# Substitutions in a nanobody against a TNase-like domain-containing protein

The target was a TNase-like domain-containing protein: MIVNVQPYNAIVVGKGYKCVSKFVFDGDTLKLDFKGFEFTARLQWIDTPETQNFKKSTEPAMLKHWAWAERAKTALMDLVYQKSIIAVPLEKDRFDRWVCDCYINRISAANNIQIQLCKAGLAVSYLPFGRHDFINRELVLLRGVITETANANRKKIGIWSEPNFILPADFKKLPYPSKPENQN

The starting nanobody, numbered sequentially along its chain, was: QWQLVESGGGLVQAGGSLRLSCTASGRTFYINAMGWYRQTAGNEREWVAYINYEGYTDYADSVKGRFTISRDNAKNTVYLQMNSLKPEDTAVYYCAAGSGYNISPELWKETASWGQGTPVTVSS

A model of the two together, with the target as the first chain:
């Protein structure tokens, strides 16, 4: 039982971990495995459409948002299925997830999952609040997600092709009944 | 893409219990929700219960409080513990699995993959 190294439970911020995917929760959150150590990774600096979870609605705007959430989730699944993933964990969030930058095979902008999702119009970039200490890898990534989000919007790719699409940040602010359905 | 195998059905007296199992194999990476439907002769399949990867559950009103769904994600297996069985619970029980998240029973019925079914008979 105690054959596992305790350092696997003590993730080192900024270190690259060669992982495989175990499960995809939605377009920006997945479970990764490093040598038997599983952790939940939340992709940094992007938001994807929110999954329906346990909510119900006949409102077209809600149904459209949830349909794009499933498309984003599927795209992430296809990107990571049976692939080697380098995850760079950066911090734990309040939901006990590791905020990570994730790359297929090797660290580069071309192999970055977040940039690929933005390029496909399935994720929206957001600016980091209050940080001024970015290293070169992070600067390349930040430029990539911003640029590709803008490109996808201009070209009407993915969610940007949907008229009056409610963006993820705004969707999270919508009121939902607390009793008959789960809330985000 | 994936295959589902049910087990655990059989004959039981009213008030008794049964535990159904369903194991998925193949491309199980893509499975999110698993659940159970049941079907009596001449009728459409009726939703019974479902469970998602994170463990959220929901039940049809007719079985709430008597049936419990659970899953073992490492084994890709879903279970249905059926207690206080009634003759009206007699049906063929089908395991269902799908990639979608929290699809309504009607929509999930149309898009889910199915097992072969396991018959349950509850004698009075």
């Amino acid at each position: 039982m105690i054959v596992n190294v305790q350092p696997y439970n003590a993730i080192v911020v900024g270190k690259g971990y060669k992982c495989v995917s175990k499960f995809v929760f939605d377009g920006d959150t997945l479970k990764l495995d490093f040598k038997g150590f599983e952790f939940t990774a939340r992709l940094q600096w992007i938001d994807t459409p929110e999954t329906q979870n346990f909510k119900k609605s006949t409102e077209p705007a809600m149904l459209k948002h949830w349909a794009w959430a499933e498309r984003a989730k599927t795209a992430l699944m296809d990107l990571v299925y049976q692939k080697s993933i380098i995850a760079v964990p950066l911090e734990k969030d309040r939901f006990d997830r590791w905020v990570c930058d994730c790359y297929i095979n090797r660290i580069s902008a071309a192999n970055n999952i977040q940039i690929q999702l933005c390029k496909a119009g399935l994720a929206v970039s957001y600016l980091p609040f209050g940080r001024h200490d970015f290293i070169n890898r992070e600067l390349v990534l930040l430029r990539g997600v911003i640029t590709e989000t803008a490109n996808a919007n201009r070209k009407k790719i993915g969610i940007w092709s949907e008229p009056n699409f409610i963006l993820p940040a705004d969707f999270k602010k919508l009121p939902y009944p607390s009793k008959p359905e789960n809330q985000n | 893409q994936w295959q589902l195998v049910e087990s655990g059905g059989g004959l039981v007296q009213a008030g008794g219990s049964l535990r159904l199992s369903c194991t998925a194999s193949g491309r199980t990476f893509y499975i999110n929700a698993m659940g159970w439907y049941r079907q009596t002769a001449g009728n459409e399949r009726e939703w019974v219960a479902y469970i998602n990867y994170e463990g959220y559950t929901d039940y049809a009103d007719s079985v709430k409080g008597r049936f419990t769904i659970s899953r073992d994600n490492a084994k890709n297996t879903v279970y249905l513990q059926m207690n206080s069985l009634k003759p009206e619970d007699t049906a063929v029980y089908y395991c269902a699995a799908g990639s979608g998240y929290n699809i309504s029973p009607e929509l999930w019925k149309e898009t889910a993959s199915w097992g072969q079914g396991t018959p349950v008979t509850v004698s009075s």

All structures and effects on binding described here were computed, and none has been tested by experiment.

## Round 1: F29→S + Y30→L

Two aromatic residues in the binder's CDR1 were replaced. F29 had rested against target S21, K22, V24, M77 and Y81, while Y30 had touched target M77 and Y81 and hydrogen-bonded to D78. The variant ranked far worse than the starting sequence and could not be placed reliably on the target. Removing both rings probably cost too much packing surface.

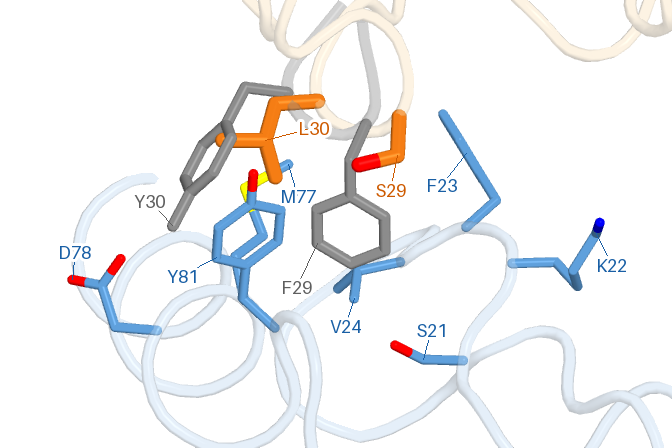
F29→S + Y30→L overlaid on the earlier pose near target K22, M77, D78 and Y81, with old side chains gray, new ones orange and target residues blue. Only one of the repeated predictions is pictured each time, with dashes for its possible hydrogen bonds; a bond that most other predictions lack is treated as absent in the text.

## Round 2: N32→Y

Tyrosine replaced the CDR1 asparagine that lay against F23, on a target strand. Predicted binding was much weaker, and no dependable model of the complex emerged. The space beside target F23 may have been too small for a ring.

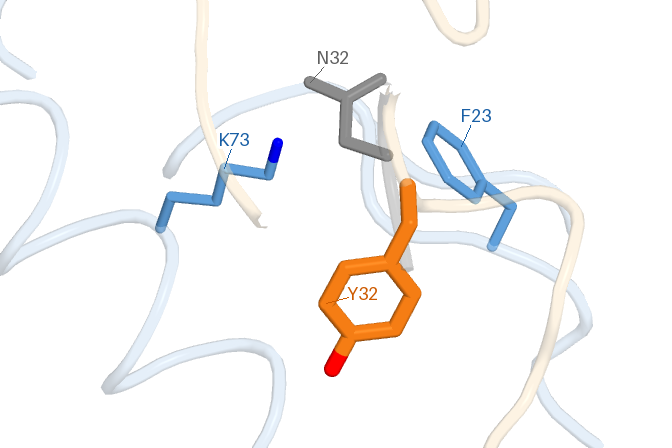
N32→Y overlaid on the earlier pose beside target F23 and K73.

## Round 3: E54→Y + Y101→S

Binder E54, in CDR2, had touched target F25, and binder Y101, in CDR3, had touched target N53. Changing both was predicted to be very harmful. The binding mode became uncertain, leaving no contacts from which to assign blame to either substitution.

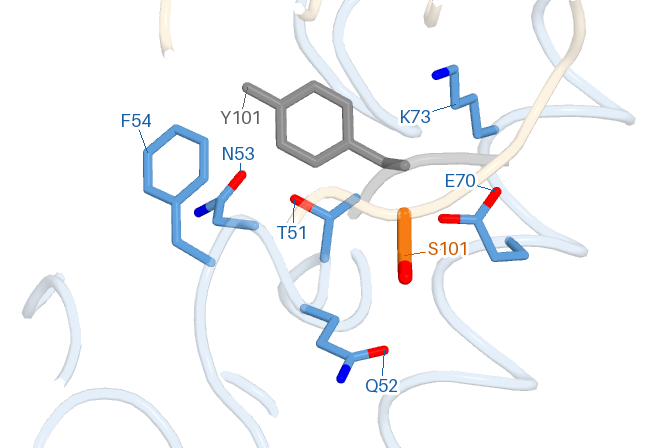
Y101→S overlaid on the earlier pose among target T51, Q52, N53 and E70.

## Round 4: F29→Y + N32→D

This pair added a hydroxyl to the binder ring that lay against target S21, K22, V24, M77 and Y81, and a negative charge to the residue beside target F23. The modelled interaction got stronger, and the variant became the parent sequence.

Binder Y29 hydrogen-bonded to target S21 and kept the packing except with V24. Binder D32 stayed against target F23 and formed a salt bridge with K73, on a helix. The nanobody shifted, and its N102 lost contact with target N53. Charge pairing was a plausible source of the gain, although neither substitution was tried alone.

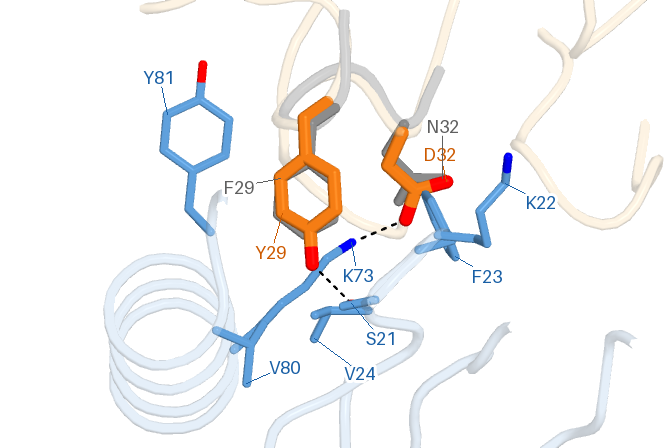
F29→Y + N32→D with target S21, F23, K73 and Y81.

## Round 5: I31→V + Y53→F

Binder I31 had only grazed target F23, whereas Y53, in CDR2, had packed against target F23 and F25 and hydrogen-bonded to K31. After these two conservative substitutions, the design ranked far below the parent sequence and had no trustworthy pose. Phenylalanine lacks the hydroxyl needed for that hydrogen bond, but shortening residue 31 might also have unsettled CDR1.

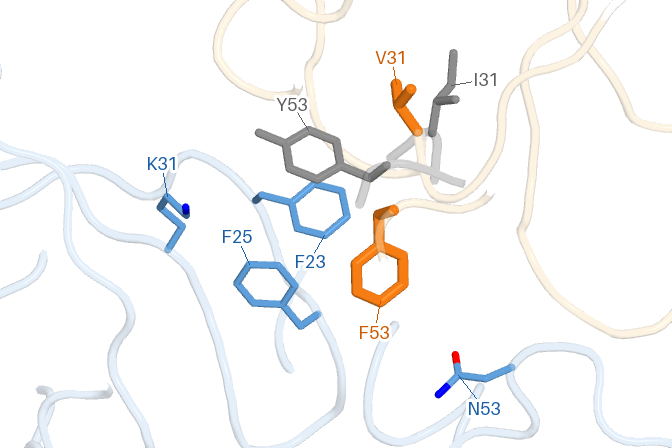
I31→V + Y53→F near target F23, F25 and K31.

## Round 6: Y56→V

Valine replaced the CDR2 tyrosine that leaned on F54, in a target loop. Predicted binding weakened. V56 made no consistent contact with the target, which suggested that a short, branched side chain could not span the gap the ring had filled.

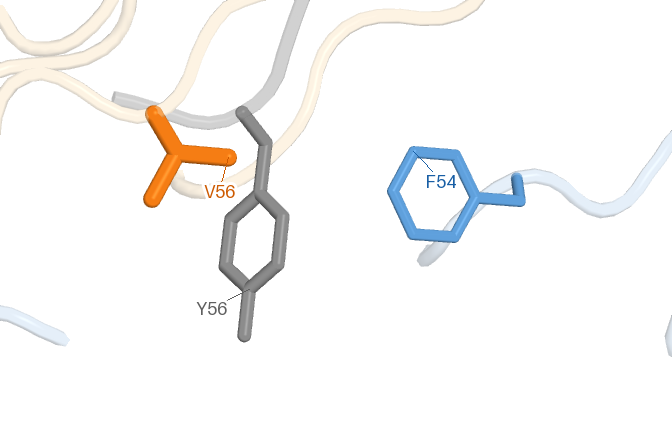
Y56→V beside target F54.

## Round 7: Y101→S

In the parent sequence, binder Y101 lay along target loop residues T51, Q52 and N53. Serine in its place was predicted to be helpful and was carried forward.

The backbone of S101 hydrogen-bonded to target E70, perhaps because removing the ring let the main chain approach the helix. The result cast suspicion on E54→Y in round 3, although that round had used a different parent sequence.

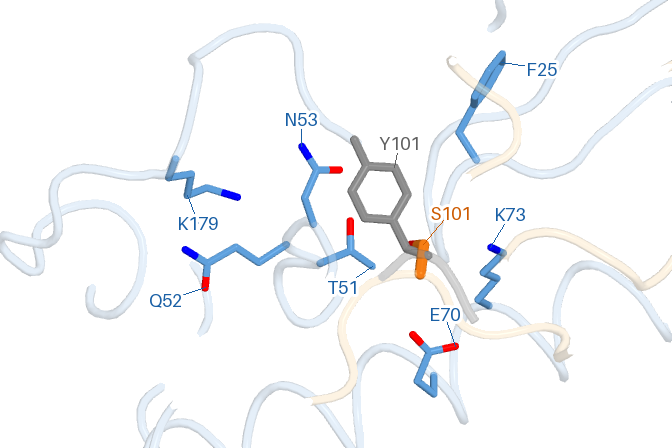
Y101→S with target T51, Q52, N53 and E70.

## Round 8: Y50→V + I103→L

Binder Y50, in CDR2, had packed against target F54, and I103, in CDR3, had only brushed target K55. The double substitution ranked better and became the parent sequence.

Both V50 and L103 touched target F54 in a shifted pose. Binder N52 also reached that ring, binder R27 hydrogen-bonded to target Y81, and binder G55 made a backbone hydrogen bond with target Q183. The two aliphatic side chains may have fitted better around the ring, but their effects could not be separated from each other or from the shift.

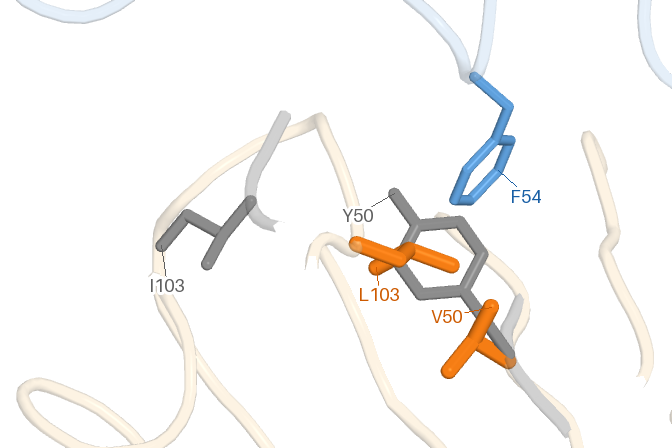
Y50→V + I103→L around target F54, with the old binder overlaid on the new pose.

## Round 9: Y30→L + N52→M

Binder Y30 had touched target M77 and Y81 and hydrogen-bonded to D78, while binder N52 had hydrogen-bonded to target N53 and touched F54. With leucine and methionine in these places, the modelled interaction got much weaker, and no reliable complex was obtained. Both substitutions removed polar groups, so lost hydrogen bonds were a possible cause.

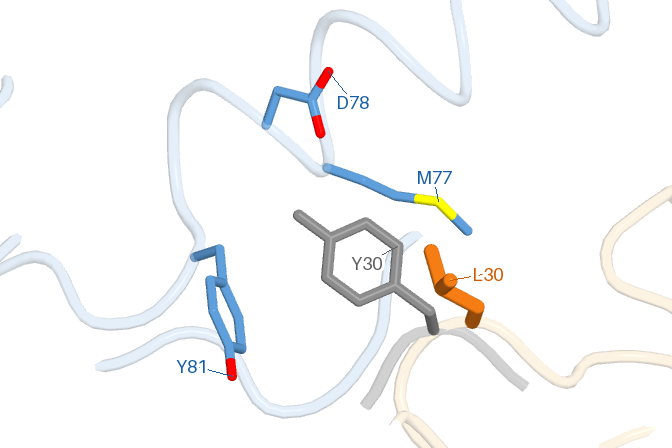
Y30→L beside target M77, D78 and Y81.

## Round 10: Y29→F + Y30→N

Binder residue 29 returned to phenylalanine, giving up its hydrogen bond to target S21, and asparagine replaced the tyrosine that contacted target M77, D78 and Y81. Predicted binding was stronger, and both substitutions entered the parent sequence.

F29 kept the packing on target S21, K22, M77 and Y81. N30 lay against target F23, V24 and M77 and hydrogen-bonded to the V24 backbone. Elsewhere, binder S101 gained contact with target T51, contacts with target N182 and Q183 disappeared, and binder D32 stopped packing on target K73 but kept the salt bridge. A short amide suits an exposed strand backbone, which may have outweighed these losses.

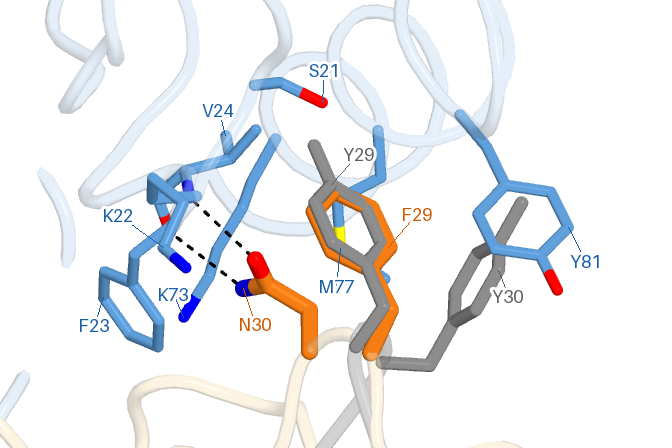
Y29→F + Y30→N with target S21, F23, V24, M77 and Y81.

## Round 11: F29→Y + D32→N

The hydroxyl was restored to the binder ring beside target S21, K22, M77 and Y81, and a neutral amide replaced the aspartate paired with target K73. This variant ranked far worse, with no convincing placement on the target. Since earlier parent sequences had accommodated Y29, loss of the salt bridge was the likelier explanation.

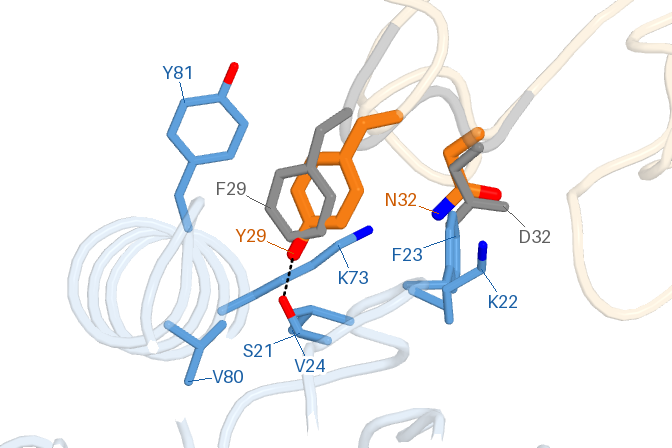
F29→Y + D32→N near target S21, F23, K73 and Y81.

## Round 12: L103→V

Binder L103 had packed against target N53 and F54 and shared a backbone hydrogen bond with N53. Shortening it to valine was predicted to be harmless but no improvement, so leucine stayed. V103 made only glancing contact with target F54, and the contacts did not explain why this cost so little.

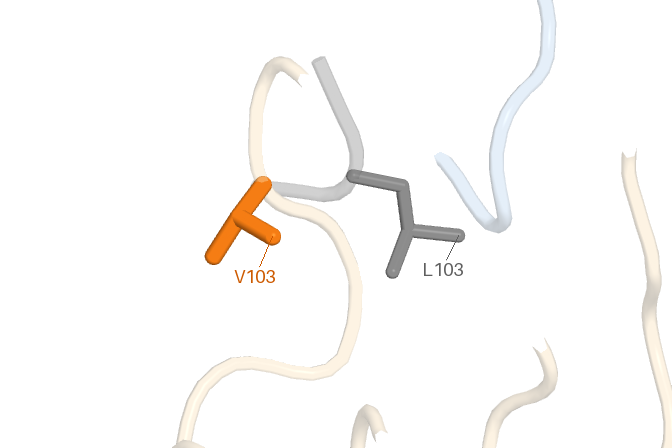
L103→V, with the old binder overlaid on the new pose.

## Round 13: I31→R + S99→D

Charged residues replaced binder I31, which skimmed target F23, and binder S99, whose backbone hydrogen-bonded to target K73. Predicted binding fell sharply, and the pose became uncertain. Arginine may have been difficult to fit within CDR1, or aspartate may have been repelled by target E70.

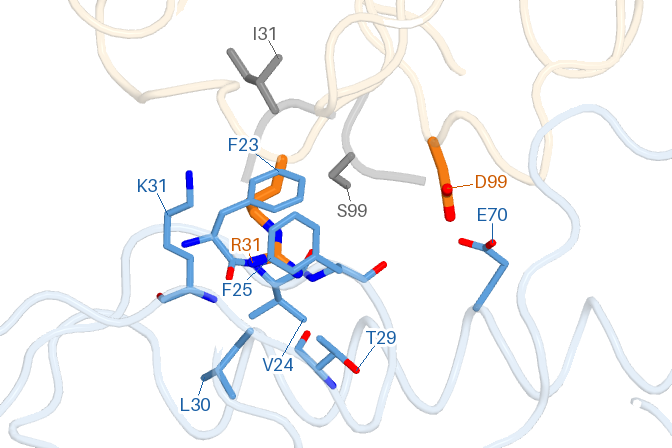
I31→R + S99→D overlaid on the earlier pose near target F23, F25, K31 and E70.

## Round 14: N30→S + S99→G

Binder N30 had touched target F23, V24 and M77 and bonded to the V24 backbone, while S99 had engaged target K73 through its main chain. Shrinking both weakened the modelled interaction. G99 preserved its hydrogen bond, but S30 retained only a faint contact with target M77. That pointed to position 30, though added flexibility from glycine could have contributed.

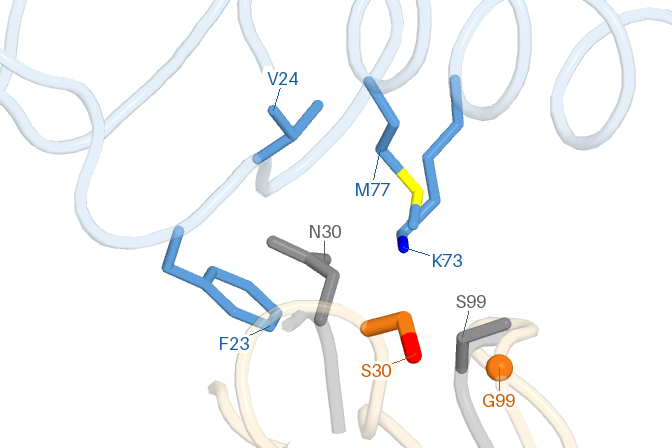
N30→S + S99→G with target F23, V24, K73 and M77.

## Round 15: Y53→H

Histidine replaced the binder tyrosine that spanned target F23 and F25 and hydrogen-bonded to K31. The substitution was predicted to be harmful. H53 touched only target F23, and binder F29 lost contact with target K22. The smaller ring apparently lacked the reach to engage all three partners.

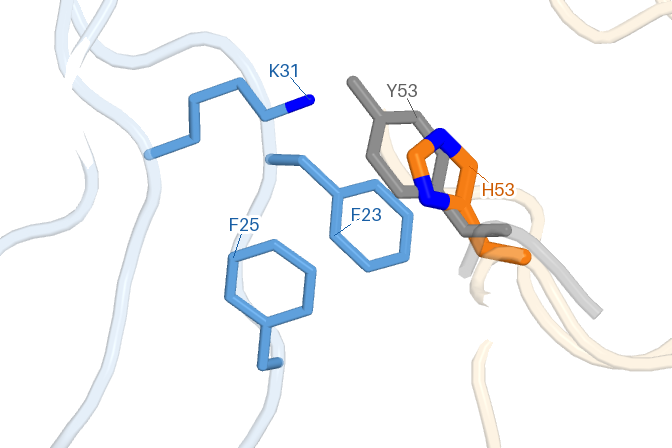
Y53→H beside target F23, F25 and K31.

## Round 16: I31→L + D32→R

Binder I31, at the fringe of target F23, became leucine, and D32, which touched target F23 and paired with K73, became arginine. The variant ranked far worse and yielded no credible complex. A positive charge facing the target lysine was the probable problem, although leucine was not tested separately.

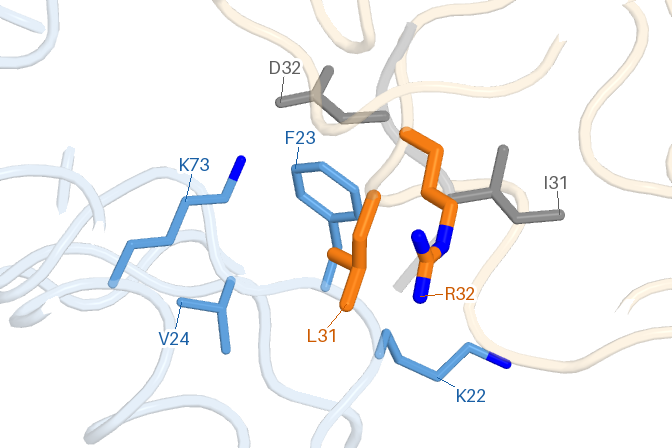
I31→L + D32→R overlaid on the earlier pose near target F23 and K73.

## Round 17: D32→V + S101→T

Binder D32 had supplied the salt bridge to target K73, while S101 had touched target T51 and hydrogen-bonded to N53 and E70. With branched residues at both positions, predicted binding was far weaker, and the nanobody's placement was unresolved. Valine could not pair with lysine, and threonine's extra methyl group may have crowded a close polar contact.

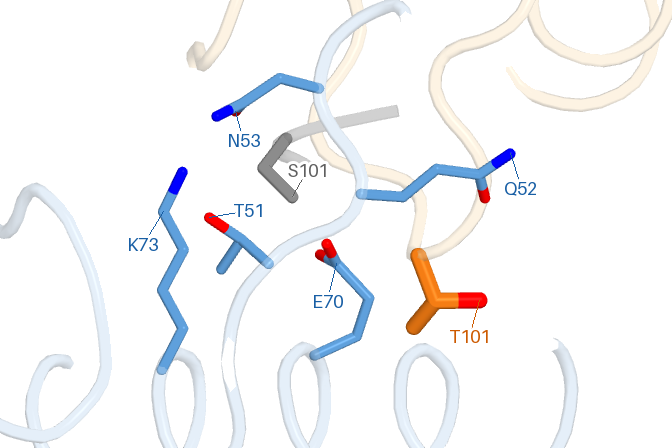
S101→T overlaid on the earlier pose among target T51, N53 and E70.

## The best-ranked design

The sequence from round 10 ranked best overall, far above the start, and its interface was predicted with confidence. It carried Y30→N + N32→D + Y50→V + Y101→S + I103→L.

Its sequence was: QWQLVESGGGLVQAGGSLRLSCTASGRTFNIDAMGWYRQTAGNEREWVAVINYEGYTDYADSVKGRFTISRDNAKNTVYLQMNSLKPEDTAVYYCAAGSGSNLSPELWKETASWGQGTPVTVSS

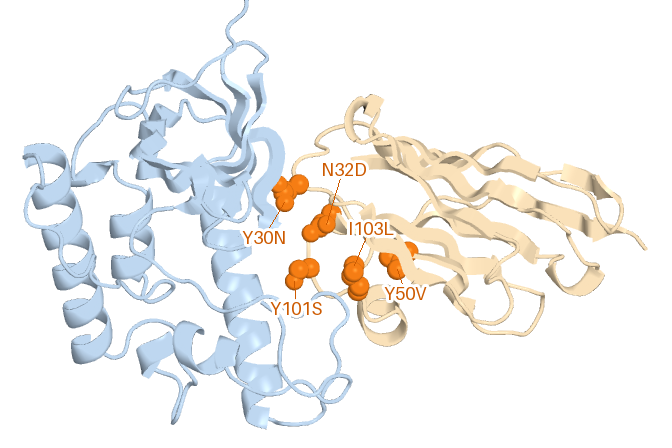
The final complex, with the target pale blue, the binder pale orange and side chains that differ from the start as orange spheres.

## What this target wants from a binder

In CDR1, the predictions favored an aromatic ring at position 29 against target K22, M77 and Y81, a short amide at 30 for the backbone of target V24, and a carboxylate at 32 opposite target K73. Every variant that replaced D32 ranked far worse, though each also carried a second substitution.

In CDR2, they favored tyrosine at 53, which could both pack on target F23 and F25 and hydrogen-bond to K31. Around target F54, they preferred the ring of binder Y56 to valine, and the aliphatic pair V50 and L103 to the original residues, with valine also tolerated at 103. In CDR3, they favored a small serine at 101, which bonded to target E70 and N53 largely through its backbone.

The predictions argued against a neutral, positive or bulky residue at binder position 32, and against smaller side chains at 53 and 56. They also suggested caution with leucine at 30 and with any change to I31, both of which appeared only in double substitutions that ranked far worse.